# Fitting a minibinder to a bacterial UBP-type domain

The surface this binder covers is a stretch of β-strands and neighbouring loops on a bacterial UBP-type domain-containing protein. Tryptophans and an isoleucine form a hydrophobic patch there, bordered by arginines and glutamates. Every structure and binding effect described here is computed, and none is measured.

Target sequence: MKTCDHTDTIRDVVPSALGCEECLKVGSPWVHLRLCRSCGHVGCCDNSPLKHARAHFKETAHPIIEGYDPPEGWGWCYVDREEIALPNQIPQRGPIPRFV

Starting binder, 86 residues: QNIIKKILRILFEVIIKSSKFSKKIKKRFLKLSKEILKKNLSEEEAKRPLRKFLFEVNDDSDSFYYLLRKKVKKEDVRIIINFLGV

The two are predicted to dock like this:
Amino acid sequence: MKTCDHTDTIRDVVPSALGCEECLKVGSPWVHLRLCRSCGHVGCCDNSPLKHARAHFKETAHPIIEGYDPPEGWGWCYVDREEIALPNQIPQRGPIPRFV
Amino acid sequence: QNIIKKILRILFEVIIKSSKFSKKIKKRFLKLSKEILKKNLSEEEAKRPLRKFLFEVNDDSDSFYYLLRKKVKKEDVRIIINFLGV
């Protein structure tokens, strides 16, 4: 497994929304959610129409997301382009609708 | 084993049969597909390399979302999305 140089950025964040926060504002569906492990932004995955989690990375350079609906214990580092194991999972805070 | 073969066939349809993806991405898929089948990887063993591959595809191009839904039945889209979580 390749070593990721950004694991010290991982924090016990508070999820920002009960869904993709940008999608909730504009009424867009999402497929899967990603949780930014630097700040708690909840954004939609690359298989979603608007791909807000990747847009968040491009805007903030926050490197690591957690797969978040459902939480599965894996992370992705956008900078190192590598899957990482997270030290803990952040629980979902309520029912989150799921779209395809 | 059966779910892995189905996922590989779906990815072949979306990635290889499209002009929207680079030769580099197509070569990486074919190499990965051969390795998974040759080594007879279990479902758990195949998840991580397939997930990494799809992250790399989406890092390279925005086309995967539309092509998956354009070319593939909804129930088969659900299989990939649910199995890989991407």

In the starting model, the binder's helix 3 lies across the patch, while helices 4 and 5 and the C-terminal tail meet the surface nearby. Each round edits the best design so far and is compared with it.

## Helix 3 and the binder's C-terminal end

Round 1 scores E56P+G85F, and the result suggests poorer binding. Beforehand, the binder's E56 only grazes target R81, and G85 makes a backbone hydrogen bond to target R34. The variant has no reliable pose. Proline may disrupt helix 3, or phenylalanine may crowd the tail, but the effects can't be separated.

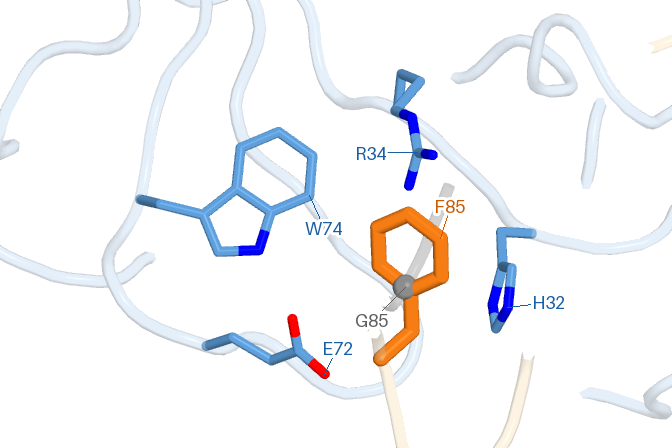
G85F laid onto the earlier design's pose, with the old residue gray, the new side chain orange and target H32, R34, E72 and W74 blue. Here and below, any dashes link polar atoms that lie close in one sampled model; the text counts only contacts that most of the models share.

For round 2, let's talk about F55Y+N58L+F64L. The combination is predicted to hurt binding. The binder's F55 sits against target I65, W74 and W76, N58 rests on target D46, and F64 brushes target N47. After the edits, the model can't place the binder with confidence. A hydroxyl in the hydrophobic patch and a leucine beside an aspartate are both plausible liabilities.

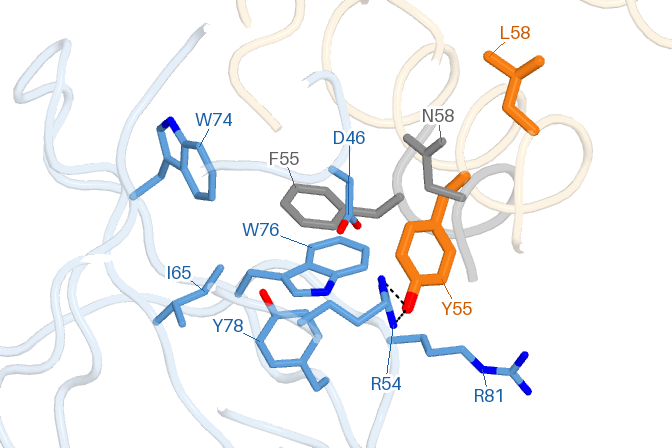
F55Y and N58L near target D46, I65, W74 and W76.

Round 3 brings N82Q, with about no difference in predicted complex formation. The binder's N82 hydrogen-bonds to target R98, whereas the longer glutamine finds no lasting partner. Binder I81 also loses its side-chain contact with target H32. Neither interaction seems essential, and the starting design stays.

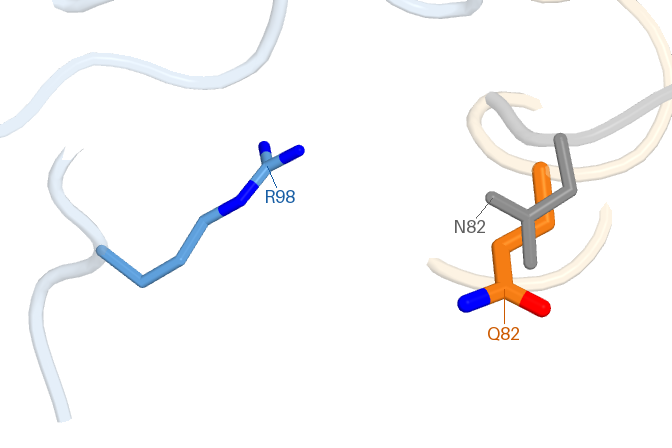
N82Q beside target R98.

If round 4's D59E goes ahead, the best design so far is expected to be outperformed. The binder's aspartate forms salt bridges with target R54 and R81. Glutamate gives up R54 but still lies against R81 and pairs with its charge. Perhaps the extra methylene makes that pairing more comfortable. The edit is carried forward.

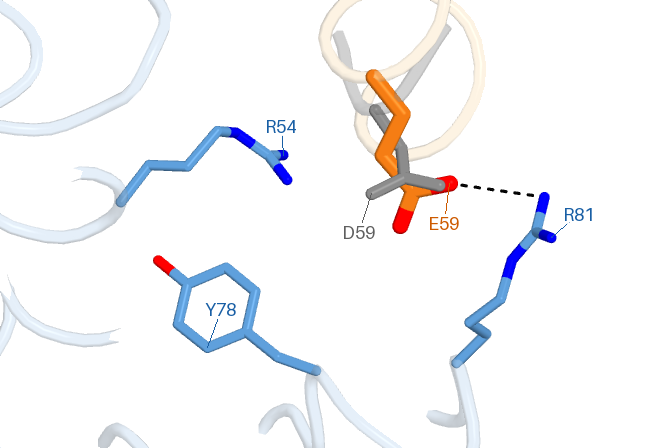
D59E with target R54, Y78 and R81.

Put simply, round 5's E56L+I81L makes the modelled binder stick far more tightly. The binder's E56 has no stable partner, but leucine there nestles against target W76 and R81. Binder L81 keeps target V31 and trades H32 for N47, while binder V86 gains a backbone hydrogen bond to target H32. Covering a tryptophan and an arginine's hydrocarbon stem suits leucine, though the two edits share the credit. Both are kept.

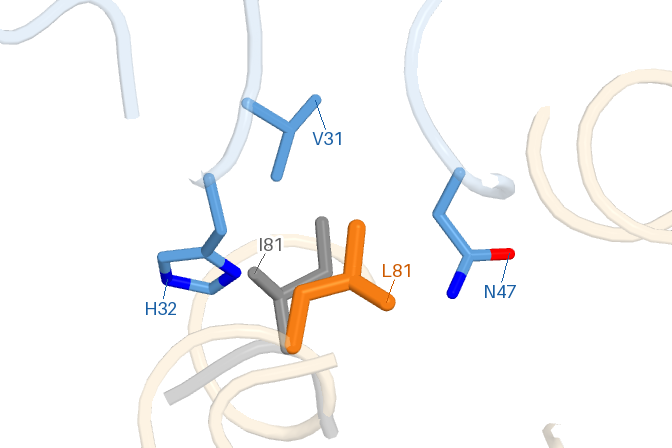
I81L among target V31, H32 and N47.

Scoring L41Y+L56E+R78E in round 6 suggests much poorer binding. Binder position 41 makes no lasting target contact either way. Back as glutamate, binder position 56 leaves target W76 and only skims R81. Binder E78 lacks the arginine's contact with target V100, and binder L81 slips off target V31. The loss fits a preference for leucine at 56, without isolating it.

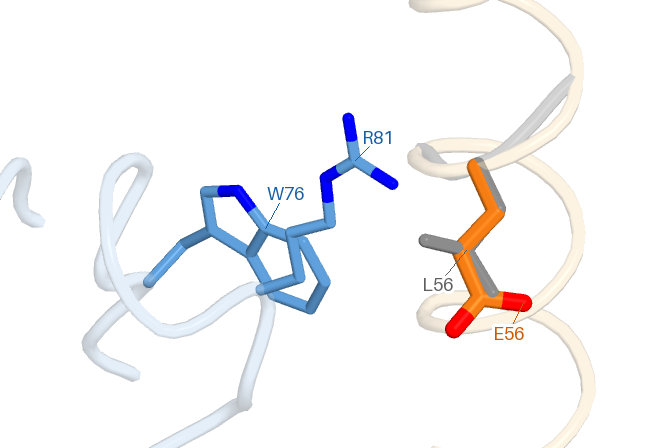
L56E next to target W76 and R81.

## The charged rim and the tryptophan patch

Round 7 turns to K52R+D62N+R78K, which is predicted to hurt binding. Like the lysine before it, binder R52 lies against target W76 and forms a salt bridge with E82. Binder position 62 goes from no stable contact to grazing target K51, and binder K78 lets go of target V100. These modest shifts don't identify a cause.

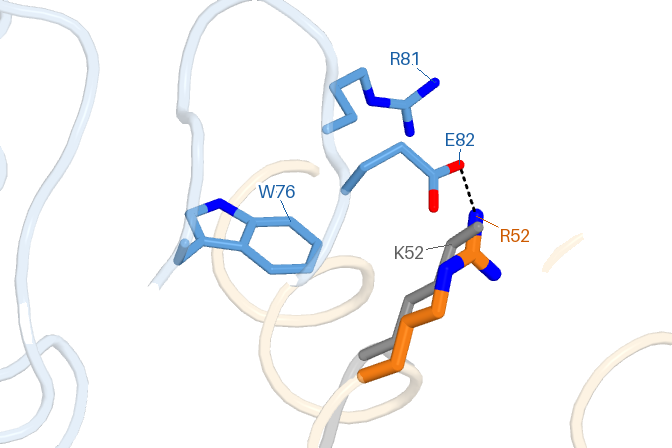
K52R with target W76, R81 and E82.

Round 8 combines R51K+F55L+L81Q, and the consequence is a large predicted loss. Beforehand, binder R51 leans on target W74 and pairs with E83, binder F55 covers the hydrophobic patch, and binder L81 touches target V31 and N47. No dependable pose remains. Each edit removes a flat or nonpolar surface, so any could contribute.

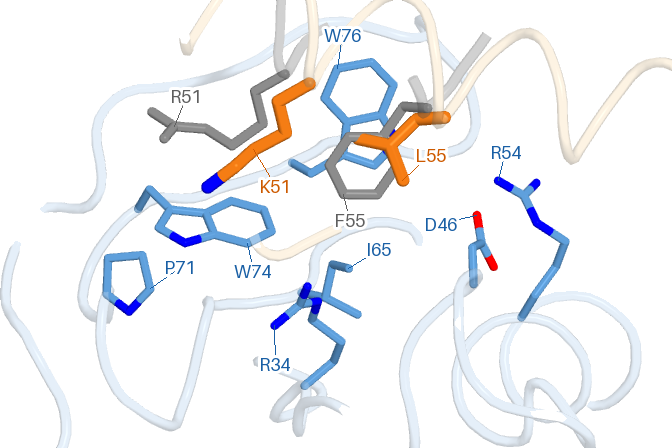
F55L and R51K around target I65, W74 and W76.

If K52R goes ahead alone in round 9, the best design so far remains the better predicted binder by a wide margin. Both side chains reach target W76 and E82, so the contacts don't explain the drop. This position evidently needs more than positive charge. The loss also exceeds round 7's, a reminder that edits need not add up simply.

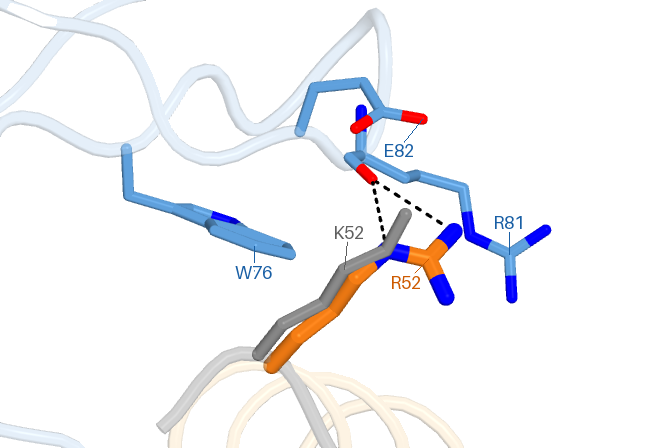
K52R on its own, beside target W76, R81 and E82.

In plain terms, round 10's F55T+E59W makes the binder stick far less tightly in the model. It removes the binder's ring from the hydrophobic patch and its acid from target R81, and no trustworthy pose emerges. Threonine is probably too small for the patch, and tryptophan cannot form a salt bridge.

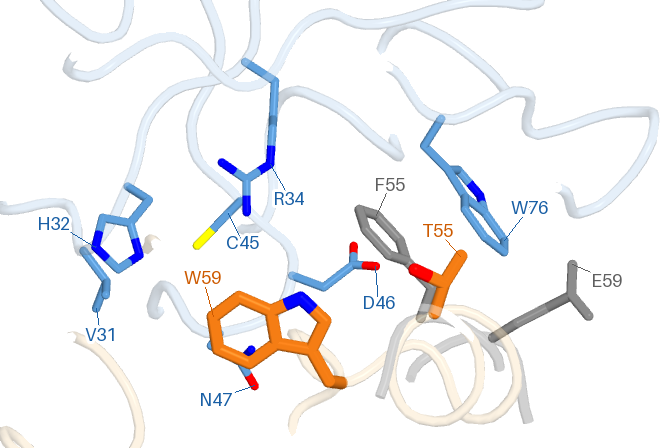
F55T and E59W laid onto the earlier design's pose, with target residues including D46, N47 and W76.

Scoring R51K alone in round 11 points to far poorer binding. The binder's arginine contacts target W74 and E83, while the lysine variant has no convincing pose. Charge is preserved, so the likely difference is arginine's flat guanidinium group, which can lie against a ring while hydrogen-bonding to a carboxylate. This edit could account for round 8 by itself.

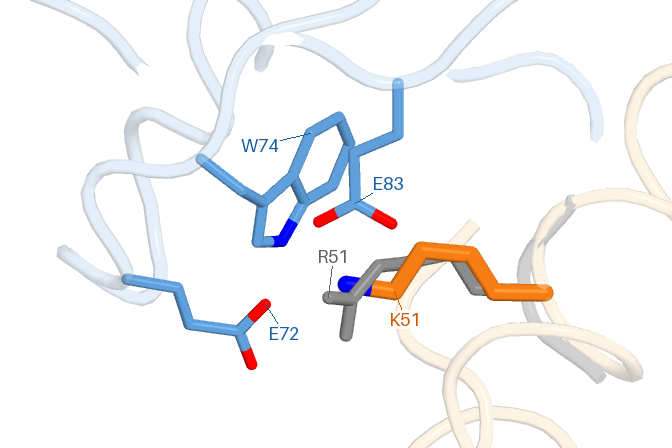
R51K near target E72, W74 and E83.

## The tail and the target's N47 loop

Let's take R78L+G85A for round 12. The pair is predicted to hurt binding badly. Binder L78 retains the contact with target V100. Binder A85 keeps the backbone hydrogen bond to target R34 and now touches H32, but binder V86 loses its backbone bond to that histidine. Even a methyl group may shift the tail, though the lost charge at 78 could also matter.

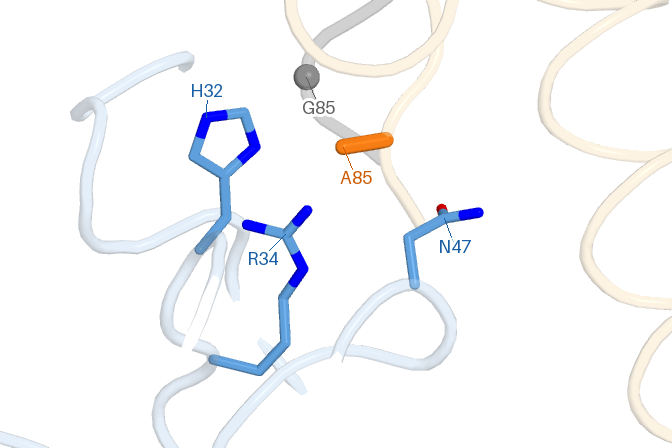
G85A with target H32, R34 and N47.

Round 13 pairs L54W+V86I, and the computed result is a gain. The binder's L54 has no steady partner, whereas tryptophan hydrogen-bonds to target N47. Binder I86 keeps the backbone bond to target H32, adds another to R34 and settles against W74. Binder G85 switches its backbone bond from target R34 to W74, and binder L81 leaves target V31. The new indole, the reseated tail or both may be responsible. Both edits are kept.

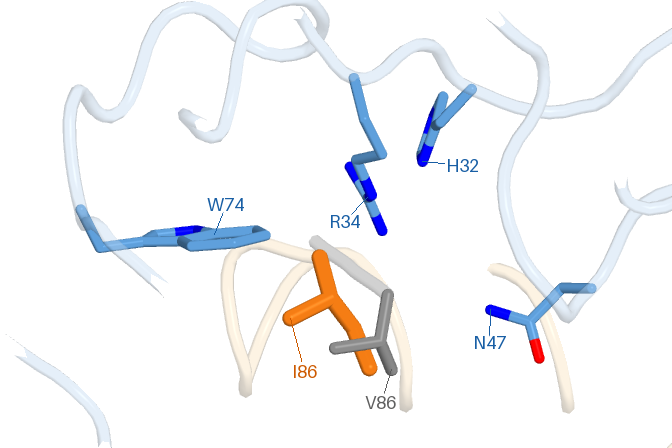
V86I among target H32, R34, N47 and W74.

If round 14's R48M+Y65K goes ahead, the best design so far is expected to remain much the better binder. The binder's R48 lies along target E83 and hydrogen-bonds to its backbone, and binder Y65 rests against target N47. The variant can't be placed reliably. Methionine lacks arginine's hydrogen-bond donors, and lysine lacks tyrosine's broad face.

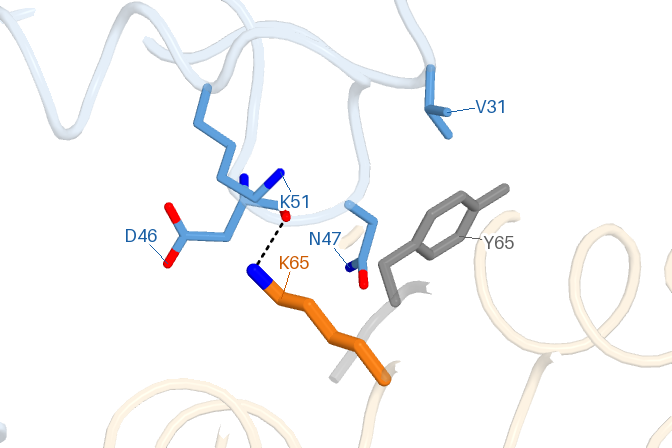
Y65K near target V31, D46, N47 and K51.

Put simply, F55Y+N58S in round 15 leaves the binder sticking far less tightly in the prediction. Binder F55 starts out on the hydrophobic patch, with a backbone hydrogen bond to target R54, and binder N58 touches target D46. As in round 2, the pose becomes uncertain. Both rounds also alter position 58, so tyrosine can't be singled out.

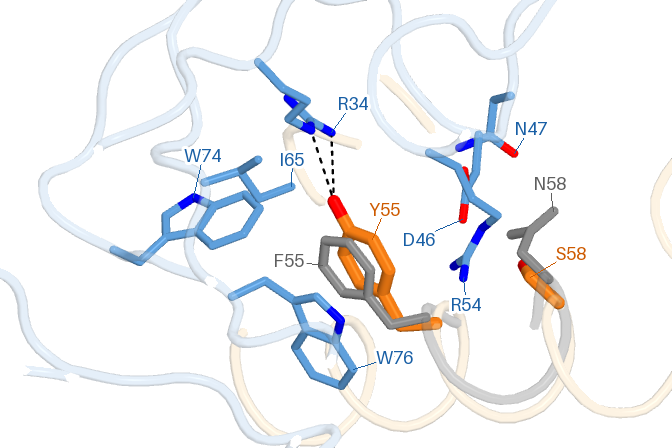
F55Y and N58S with target D46, R54, I65, W74 and W76.

Scoring R48E+N58H in round 16 suggests much weaker binding. The edits replace the binder's partners for target E83 and D46, and no credible pose results. Glutamate at 48 would face a like charge, and histidine may fit poorly in asparagine's place.

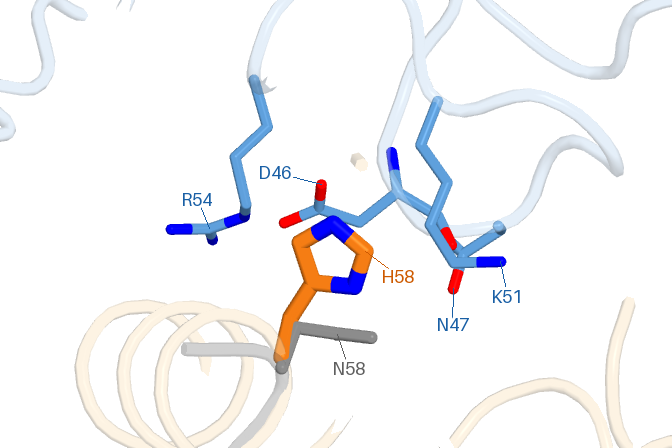
N58H laid onto the earlier design's pose, near target D46, N47, K51 and R54.

## The binder's helices 1, 2 and 4

Round 17 is about R9K+R28K+L67I, which is predicted to help binding. None of these binder positions holds a lasting target contact before or after. Elsewhere, binder D62 gains a backbone hydrogen bond to target K51, and binder K52 moves near the like charge of target K2. The contacts don't clearly explain the gain, which may reflect a small adjustment of the binder's fold. All three edits are kept.

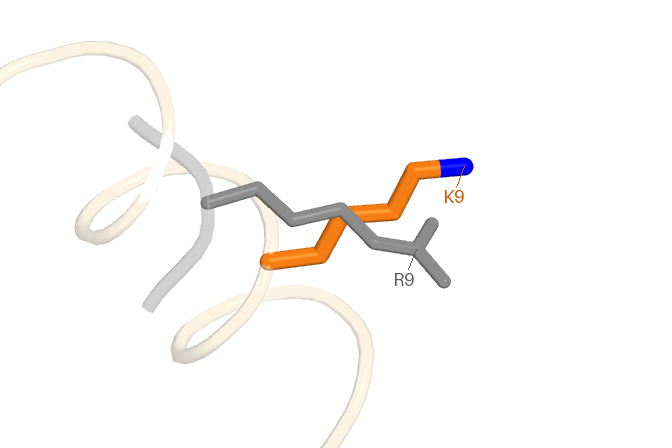
R9K, with no target residue close enough to be drawn.

## The assembled interface

The best design overall comes from round 17 and carries R9K+R28K+L54W+E56L+D59E+L67I+I81L+V86I. It is predicted to bind far better than the start, with a confidently modelled interface.

Final binder: QNIIKKILKILFEVIIKSSKFSKKIKKKFLKLSKEILKKNLSEEEAKRPLRKFWFLVNEDSDSFYYILRKKVKKEDVRIILNFLGI

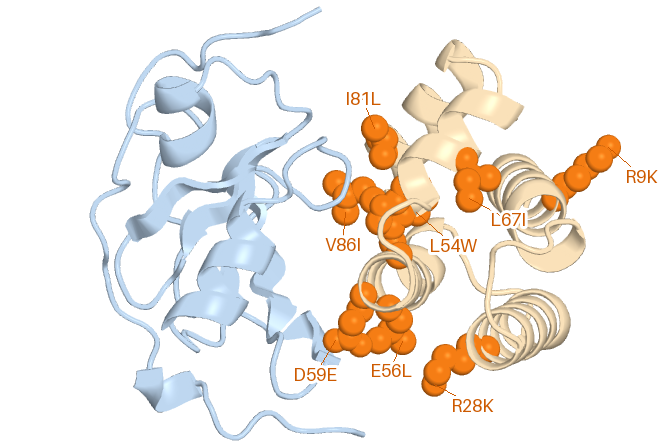
The final complex, with the target pale blue, the binder pale orange and side chains that differ from the start as orange spheres.

## What this target wants

The predictions favor an interface carried by the binder's helix 3, with F55 on target I65, W74 and W76. Beside it they favor arginine at binder position 51 for target W74 and E83, lysine at 52 for target W76 and E82, and glutamate at 59 for target R81. Those three preferences each have support from a single edit.

Evidence from combined edits favors leucine at binder position 56 against target R81, tryptophan at 54 and tyrosine at 65 against target N47, arginine at 48 along target E83, and asparagine at 58 by target D46. In the tail, the favored G85 and I86 offer backbone hydrogen bonds to target H32, R34 and W74, with the isoleucine also covering W74. Binder L81 arrives with a large predicted gain but holds no steady contact in the final model.

The clearest thing to avoid is swapping lysine and arginine at binder positions 51 and 52, where either edit brings a large predicted loss. The predictions also disfavor every tested variant that replaces binder R48, F55, N58, R78 or G85, although those edits always come with others.